Researcher: The surface this nanobody covers is a loop near the target's start, together with parts of nearby helices and the chain's tail end. The target is a LuxR-family regulatory protein from Geodermatophilaceae, possibly just one domain of it.
Target sequence: MPSPPSTTPTAGVRPRSSLTGRDLEALRHLAAGRSTAAIAAAMSVSTNTVRTRIHRLQSKLDAPARDQVVPRARALGVL
Starting nanobody: QVQLQESGGGLVQAGGSLRLSCAASGRTSSSGTMGWFRQAPGKEREFVATILLSIGLSYYTDSVKGRFTISRDNAKNTVYLQMNSLKPDDTAVYYCAASRRNVLLLLKPEDYDYWGQGTQVTVSS

Computed backbone of the complex, before any changes:
Amino acid sequence: MPSPPSTTPTAGVRPRSSLTGRDLEALRHLAAGRSTAAIAAAMSVSTNTVRTRIHRLQSKLDAPARDQVVPRARALGVL
Amino acid sequence: QVQLQESGGGLVQAGGSLRLSCAASGRTSSSGTMGWFRQAPGKEREFVATILLSIGLSYYTDSVKGRFTISRDNAKNTVYLQMNSLKPDDTAVYYCAASRRNVLLLLKPEDYDYWGQGTQVTVSS
Repeated sequence: MPSPPSTTPTAGVRPRSSLTGRDLEALRHLAAGRSTAAIAAAMSVSTNTVRTRIHRLQSKLDAPARDQVVPRARALGVL
Repeated sequence: QVQLQESGGGLVQAGGSLRLSCAASGRTSSSGTMGWFRQAPGKEREFVATILLSIGLSYYTDSVKGRFTISRDNAKNTVYLQMNSLKPDDTAVYYCAASRRNVLLLLKPEDYDYWGQGTQVTVSS
């Protein structure tokens, strides 16, 4: 169903997309083939934080699945 | 052939804001990379921000993070740089640049094929 009311969010909602240093750090670990647990340990965060960051990276890079994050990052000149 | 025209520069007091625009004309595309560079007197042209036109993903130099926002309006072939909380150190000629490569981290001036003439931003204390 299309959503006809364009409820333009006010200033409180913005799908802002910028790549951060923490994003680049996570990308390097993914490119090295590290597991979620290994990335969490290396970045001193929980595994849930890593999963959330990878999900946001999928959105930022327009990658449809986790295994497409690294190929997309390479294609966009992030890695 | 792409032509770039910057606008929006001027004189502003520290803490103020300016919005720069870069209008692209000619053989434009909805993909590729556009960026902003700046050059202060006696310094080399330095990277400020880039944006991928296809997906709107951006990247910033550390000194402007949280203060500057790059955005694009593909329908108008225009890229913007919203500059908030301006400091005297932001004083420079700001240049718009474009590349047909769809690569976000084009951080050196030599990575870009098309340049505007620049717009002066002066931040007084």
What does the binder touch there?

Modeller: Positions are counted straight along each chain, not by an antibody scheme. The target offers a loop running from V13 to L19, helix residues including L24, K60, L61 and L76, and G77 and V78 just beyond. In the starting model, the binder's CDR2 lies along the loop: S58 hydrogen-bonds to S17 and L19, L57 covers S18 and K60, and Y59 sits against L19 and L24. Its CDR3 leucines, L104 and L105, meet V78. Structures and effects alike are computed from the modelled interface; nothing here has been measured.

Researcher: Start with CDR3. In round one, which direction does affinity for the target move with L to F at position 104?

Modeller: Sharply downward, by prediction, so the starting design remains the running best. L104 nestles against the target's L19 and V78, while its backbone hydrogen-bonds with that of L76. With F104, the model no longer settles on a confident placement. The likely reason is size: a bulky aromatic ring may not fit where leucine does.

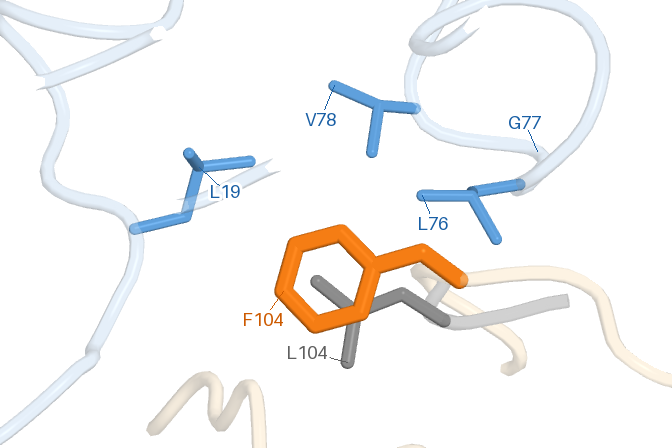
L to F at position 104, with the old side chain gray, the new one orange and target residues L19, L76, G77 and V78 blue; the variant is laid onto the earlier design's pose. Only one of the repeated predictions is pictured each time, with dashes for its possible hydrogen bonds; a bond that most other predictions lack is treated as absent in the text.

Researcher: Next door, V to L at position 103. What's the effect on binding?

Modeller: Positive, by prediction, and the mutation is carried forward. V103 rests on the target's G77, and so does L103. The listed contact is unchanged, so it doesn't explain the gain; leucine's larger apolar surface is a plausible contributor, no more than that.

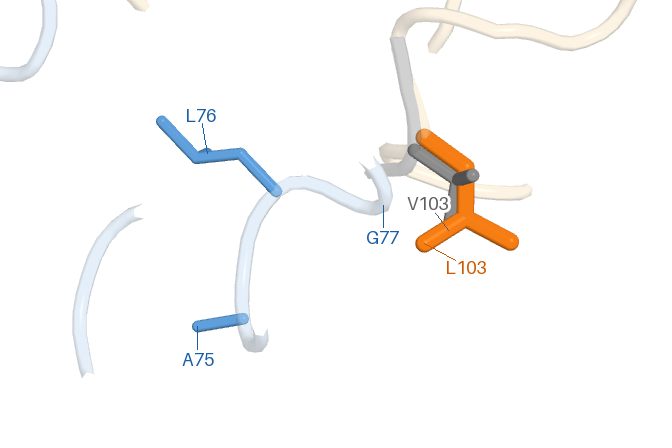
V to L at position 103, near target residues A75, L76 and G77.

Researcher: Now CDR2, with L103 in place. Is I to L at position 55 expected to be affinity-enhancing or affinity-reducing?

Modeller: Expected to be enhancing, and it joins the running best. I55 only grazes the target's R14, K60, R72 and L76. L55 makes firmer contact with D62 and L76. The two side chains are equally greasy but differently branched, so shape probably matters more than polarity here.

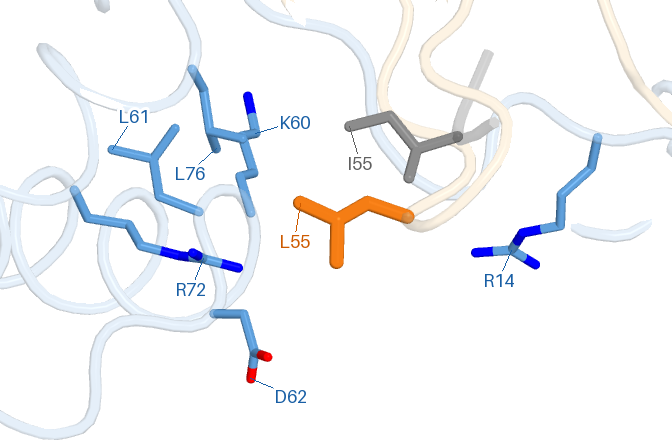
I to L at position 55, near target residues R14, K60, L61, D62, R72 and L76.

Researcher: Back to CDR3 for L to Q at position 105. Choose one label: beneficial, detrimental or neutral.

Modeller: Detrimental, and strongly so in the predictions; the running best stays put. L105 sits against the target's V78, one apolar side chain on another. With Q105 there is no pose to trust. Glutamine is polar, and presumably a poor partner for valine.

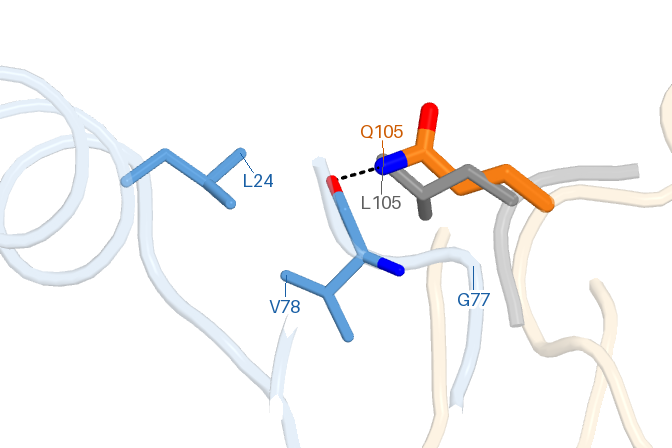
L to Q at position 105, near target residues L24, G77 and V78.

Researcher: True or false: L to Q at position 57, in CDR2, strengthens binding to the target.

Modeller: False; predicted binding gets much weaker, and L57 is kept. In the running best, L57 covers the target's S17, S18 and K60. Q57 instead packs against L19, and its side chain hydrogen-bonds to L19's backbone, but the whole binder has taken a different pose. The new hydrogen bond evidently doesn't compensate, perhaps because a polar side chain gives up leucine's apolar packing.

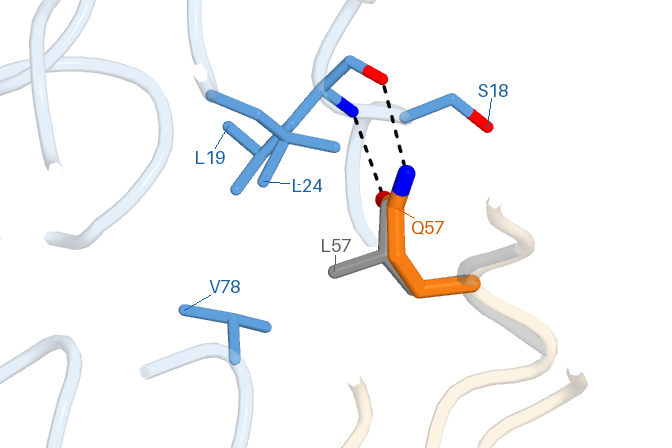
L to Q at position 57, near target residues S18, L19, L24 and V78, with the old binder laid onto the new pose.

Researcher: Same position, smaller side chain: L to T at position 57. Which direction does affinity move?

Modeller: Downward again in the predictions, and by a lot, so L57 stays. T57's side chain hydrogen-bonds to the backbone of the target's K60, but the packing on S17, S18 and K60 goes. The pose shifts too, and neighboring S58 loses its side-chain hydrogen bond to S17. As with glutamine, one polar contact seems a poor trade for leucine's apolar bulk.

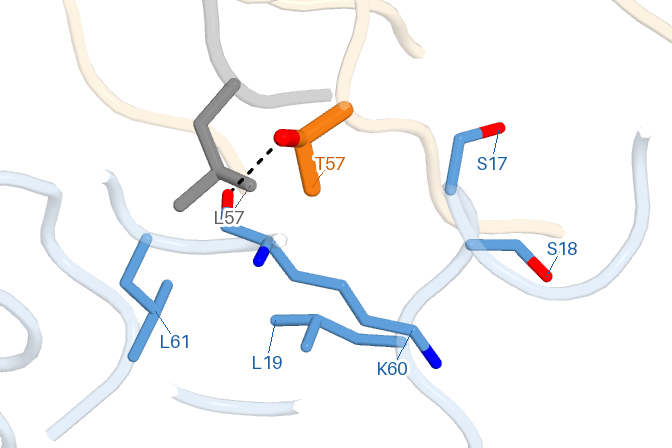
L to T at position 57, near target residues S17, S18, L19, K60 and L61.

Researcher: Then S58 itself. What's the effect of S to L at position 58?

Modeller: Negative, by prediction, though less severely than the last two; S58 stays. Its backbone pairs with the backbones of the target's S17 and L19, and its side chain adds a hydrogen bond to S17's backbone. L58 keeps the backbone pairing and packs on R16, S17 and S18, but cannot make the side-chain bond. L57 also moves off S18 and onto L19. The lost hydrogen bond probably contributes to the drop.

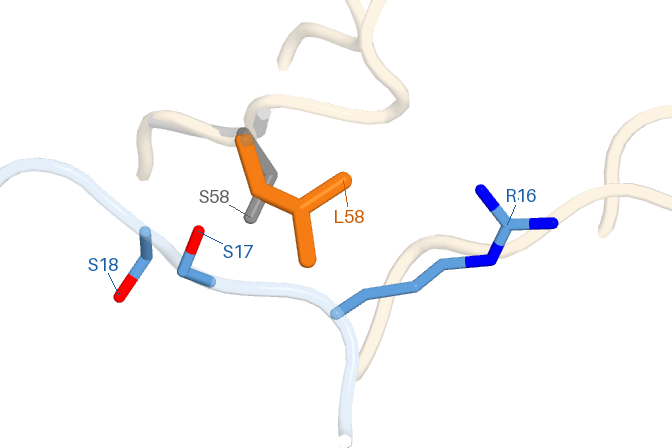
S to L at position 58, near target residues R16, S17 and S18.

Researcher: What about S to P at position 58: expected to be affinity-enhancing or affinity-reducing?

Modeller: Expected to be strongly reducing, so the running best is unchanged. The model finds no dependable placement for P58. Proline lacks serine's hydroxyl and has no backbone N–H, so it is likely ill-suited to a spot that relies on hydrogen bonds from both side chain and backbone.

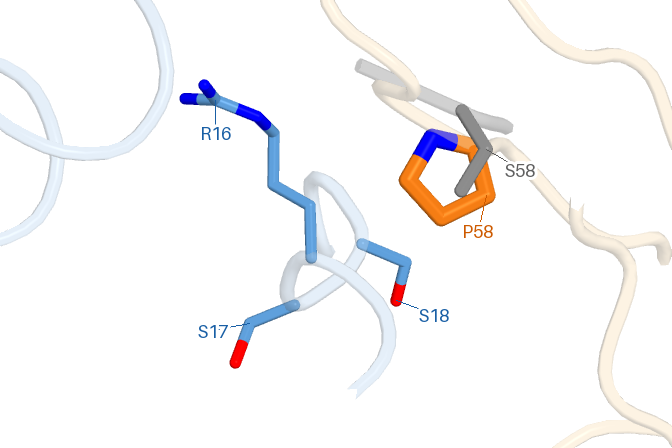
S to P at position 58, near target residues R16, S17 and S18.

Researcher: And S to Y at position 58? Beneficial, detrimental or neutral?

Modeller: Detrimental, by a wide predicted margin; serine holds its place. Tyrosine does carry a hydroxyl, but at the end of a large aromatic ring, and the binder's position becomes uncertain. The likeliest problem is bulk, where a small side chain sits close to the target's S17.

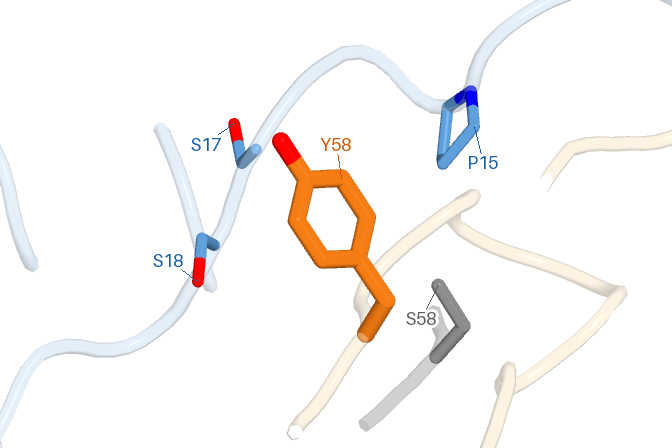
S to Y at position 58, near target residues P15, S17 and S18.

Researcher: One residue along, true or false: Y to A at position 59 strengthens binding.

Modeller: False; binding is predicted to get much weaker, and Y59 remains. Its ring lies against the target's L19 and L24. Alanine has little side chain to offer those leucines, and the modelled complex loses its confident pose. Losing that apolar contact area is the probable cause.

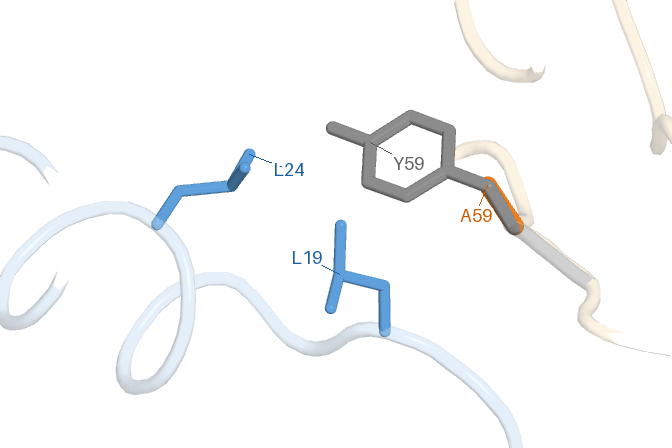
Y to A at position 59, near target residues L19 and L24, with the variant laid onto the earlier design's pose.

Researcher: Return to position 55, where leucine now sits. Which way does affinity go with L to V?

Modeller: Downward, steeply, in the predictions; L55 is retained. V55 still reaches the target's L76 but loses D62. The pose shifts, and L57 leaves S18 and K60 for L19. Valine is shorter than leucine, so it probably covers less of this surface.

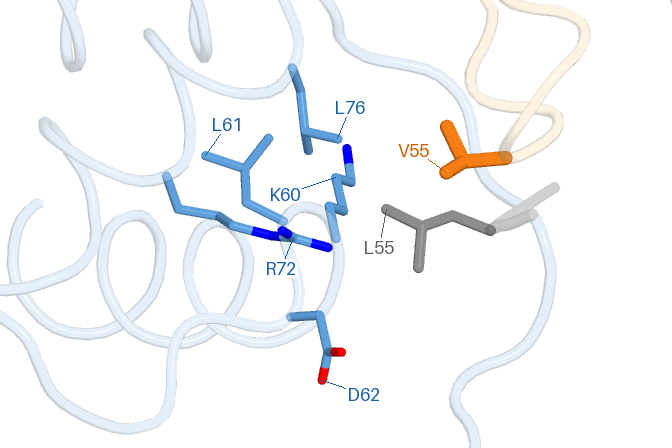
L to V at position 55, near target residues K60, L61, D62, R72 and L76.

Researcher: At position 103, also a leucine now, what does L to S do to binding?

Modeller: Negative, and heavily so by prediction, so L103 stays. In the current model it packs on the target's L76 and G77; S103 merely brushes them. Serine is small and polar, which likely leaves L76 without an apolar partner here.

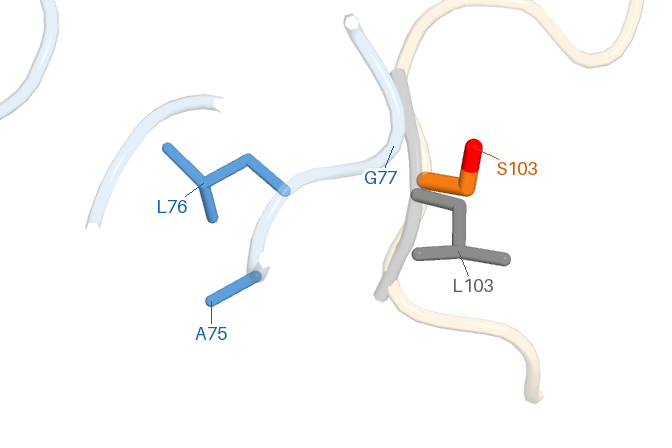
L to S at position 103, near target residues A75, L76 and G77.

Researcher: Position 104 once more, with L to W. Expected to be enhancing or reducing?

Modeller: Expected to be strongly reducing; L104 is kept. As with phenylalanine, the model cannot place the binder confidently. Both aromatic replacements are bulkier than leucine, which fits the idea that space beside the target's L19 and V78 is limited.

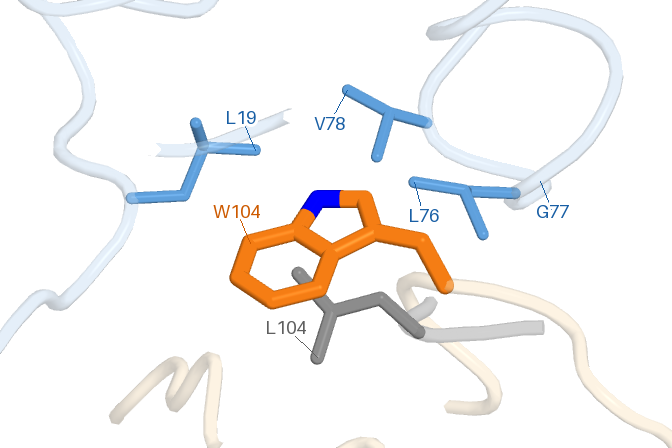
L to W at position 104, near target residues L19, L76, G77 and V78, with the variant laid onto the earlier design's pose.

Researcher: Position 56 hasn't come up yet. Choose a label for G to N there: beneficial, detrimental or neutral.

Modeller: Beneficial, by prediction, and N56 enters the running best. G56, with no side chain, hardly meets the target's S17. N56 packs on R14, P15 and R16, its side chain hydrogen-bonds to R14's backbone, and its own backbone pairs with S17's. L55 also gains contact with R14. A polar side chain plausibly suits this loop because it can bond to exposed backbone.

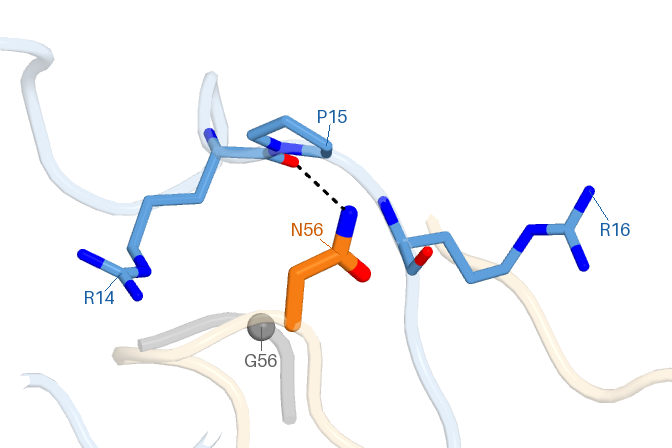
G to N at position 56, near target residues R14, P15 and R16.

Researcher: With N56 present, true or false: L to Q at position 55 strengthens binding.

Modeller: False; predicted binding gets weaker, though not drastically, and L55 stays. It now packs on the target's R14, L61 and L76. Q55 keeps L76 and gains a hydrogen bond from its backbone to R14, but loses the packing on R14 and L61, while L57 comes away from K60. Glutamine's polarity probably suits the leucines poorly.

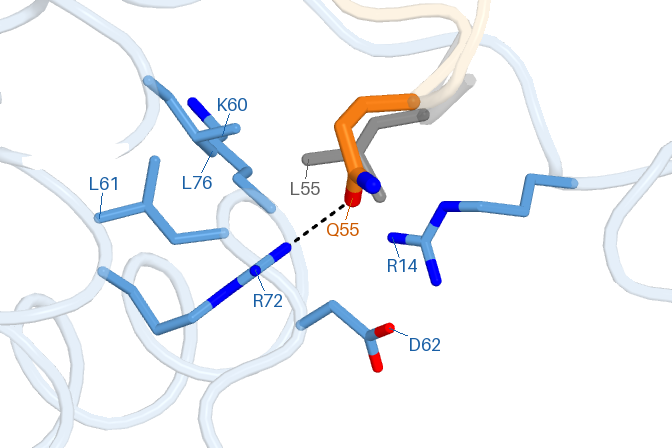
L to Q at position 55, near target residues R14, K60, L61, D62, R72 and L76.

Researcher: And L to V at position 55, retried beside N56. Which direction?

Modeller: Downward, and far, according to the predictions; the running best keeps L55. V55 packs only on the target's R14, giving up L61 and L76. Valine's shorter reach is again the likely reason, and N56 doesn't rescue it.

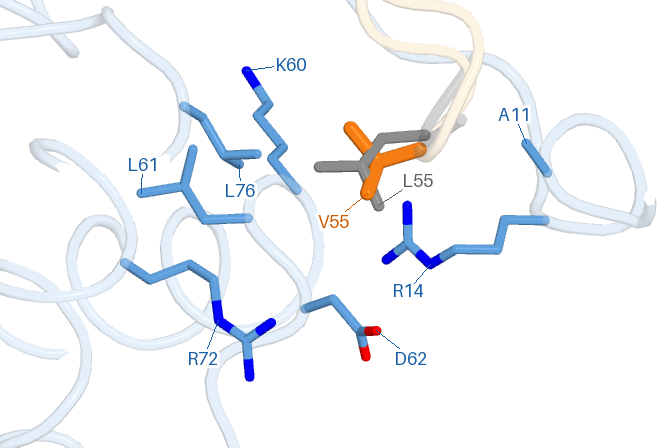
L to V at position 55, near target residues A11, R14, K60, L61, D62, R72 and L76.

Researcher: So where does the design end up?

Modeller: With three mutations: V to L at 103, I to L at 55 and G to N at 56. Together they are predicted to bind far better than the start, in a confidently modelled pose.
Final nanobody: QVQLQESGGGLVQAGGSLRLSCAASGRTSSSGTMGWFRQAPGKEREFVATILLSLNLSYYTDSVKGRFTISRDNAKNTVYLQMNSLKPDDTAVYYCAASRRNLLLLLKPEDYDYWGQGTQVTVSS

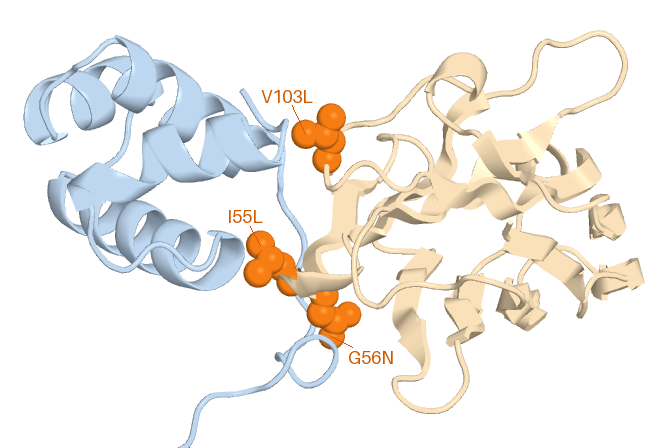
The whole final complex, with the target pale blue, the binder pale orange and the side chains that differ from the start shown as orange spheres.

Researcher: What does this target want from a binder?

Modeller: The predictions favor apolar side chains of the right size over most of the patch. At 55, leucine does better than isoleucine, valine or glutamine, reaching the target's R14, L61 and L76. At 57, leucine is preferred to either polar replacement. At 103, leucine beats valine and serine; at 104, leucine beats both larger aromatics. Position 105 also favors leucine, though only glutamine was tried, and 59 needs more than alanine, with tyrosine serving well against L19 and L24.

The target's R14-to-L19 loop asks for hydrogen bonds as well. Serine at 58 is small and bonds to S17, and leucine, proline and tyrosine all fare worse. Asparagine at 56 improves on glycine, the only comparison there.

What to avoid, then, is polar side chains at 55, 57, 103 and 105, big aromatics at 104, and anything that disturbs S58. A new hydrogen bond is no guarantee: at 55 and 57, it came with lost packing and weaker predicted binding.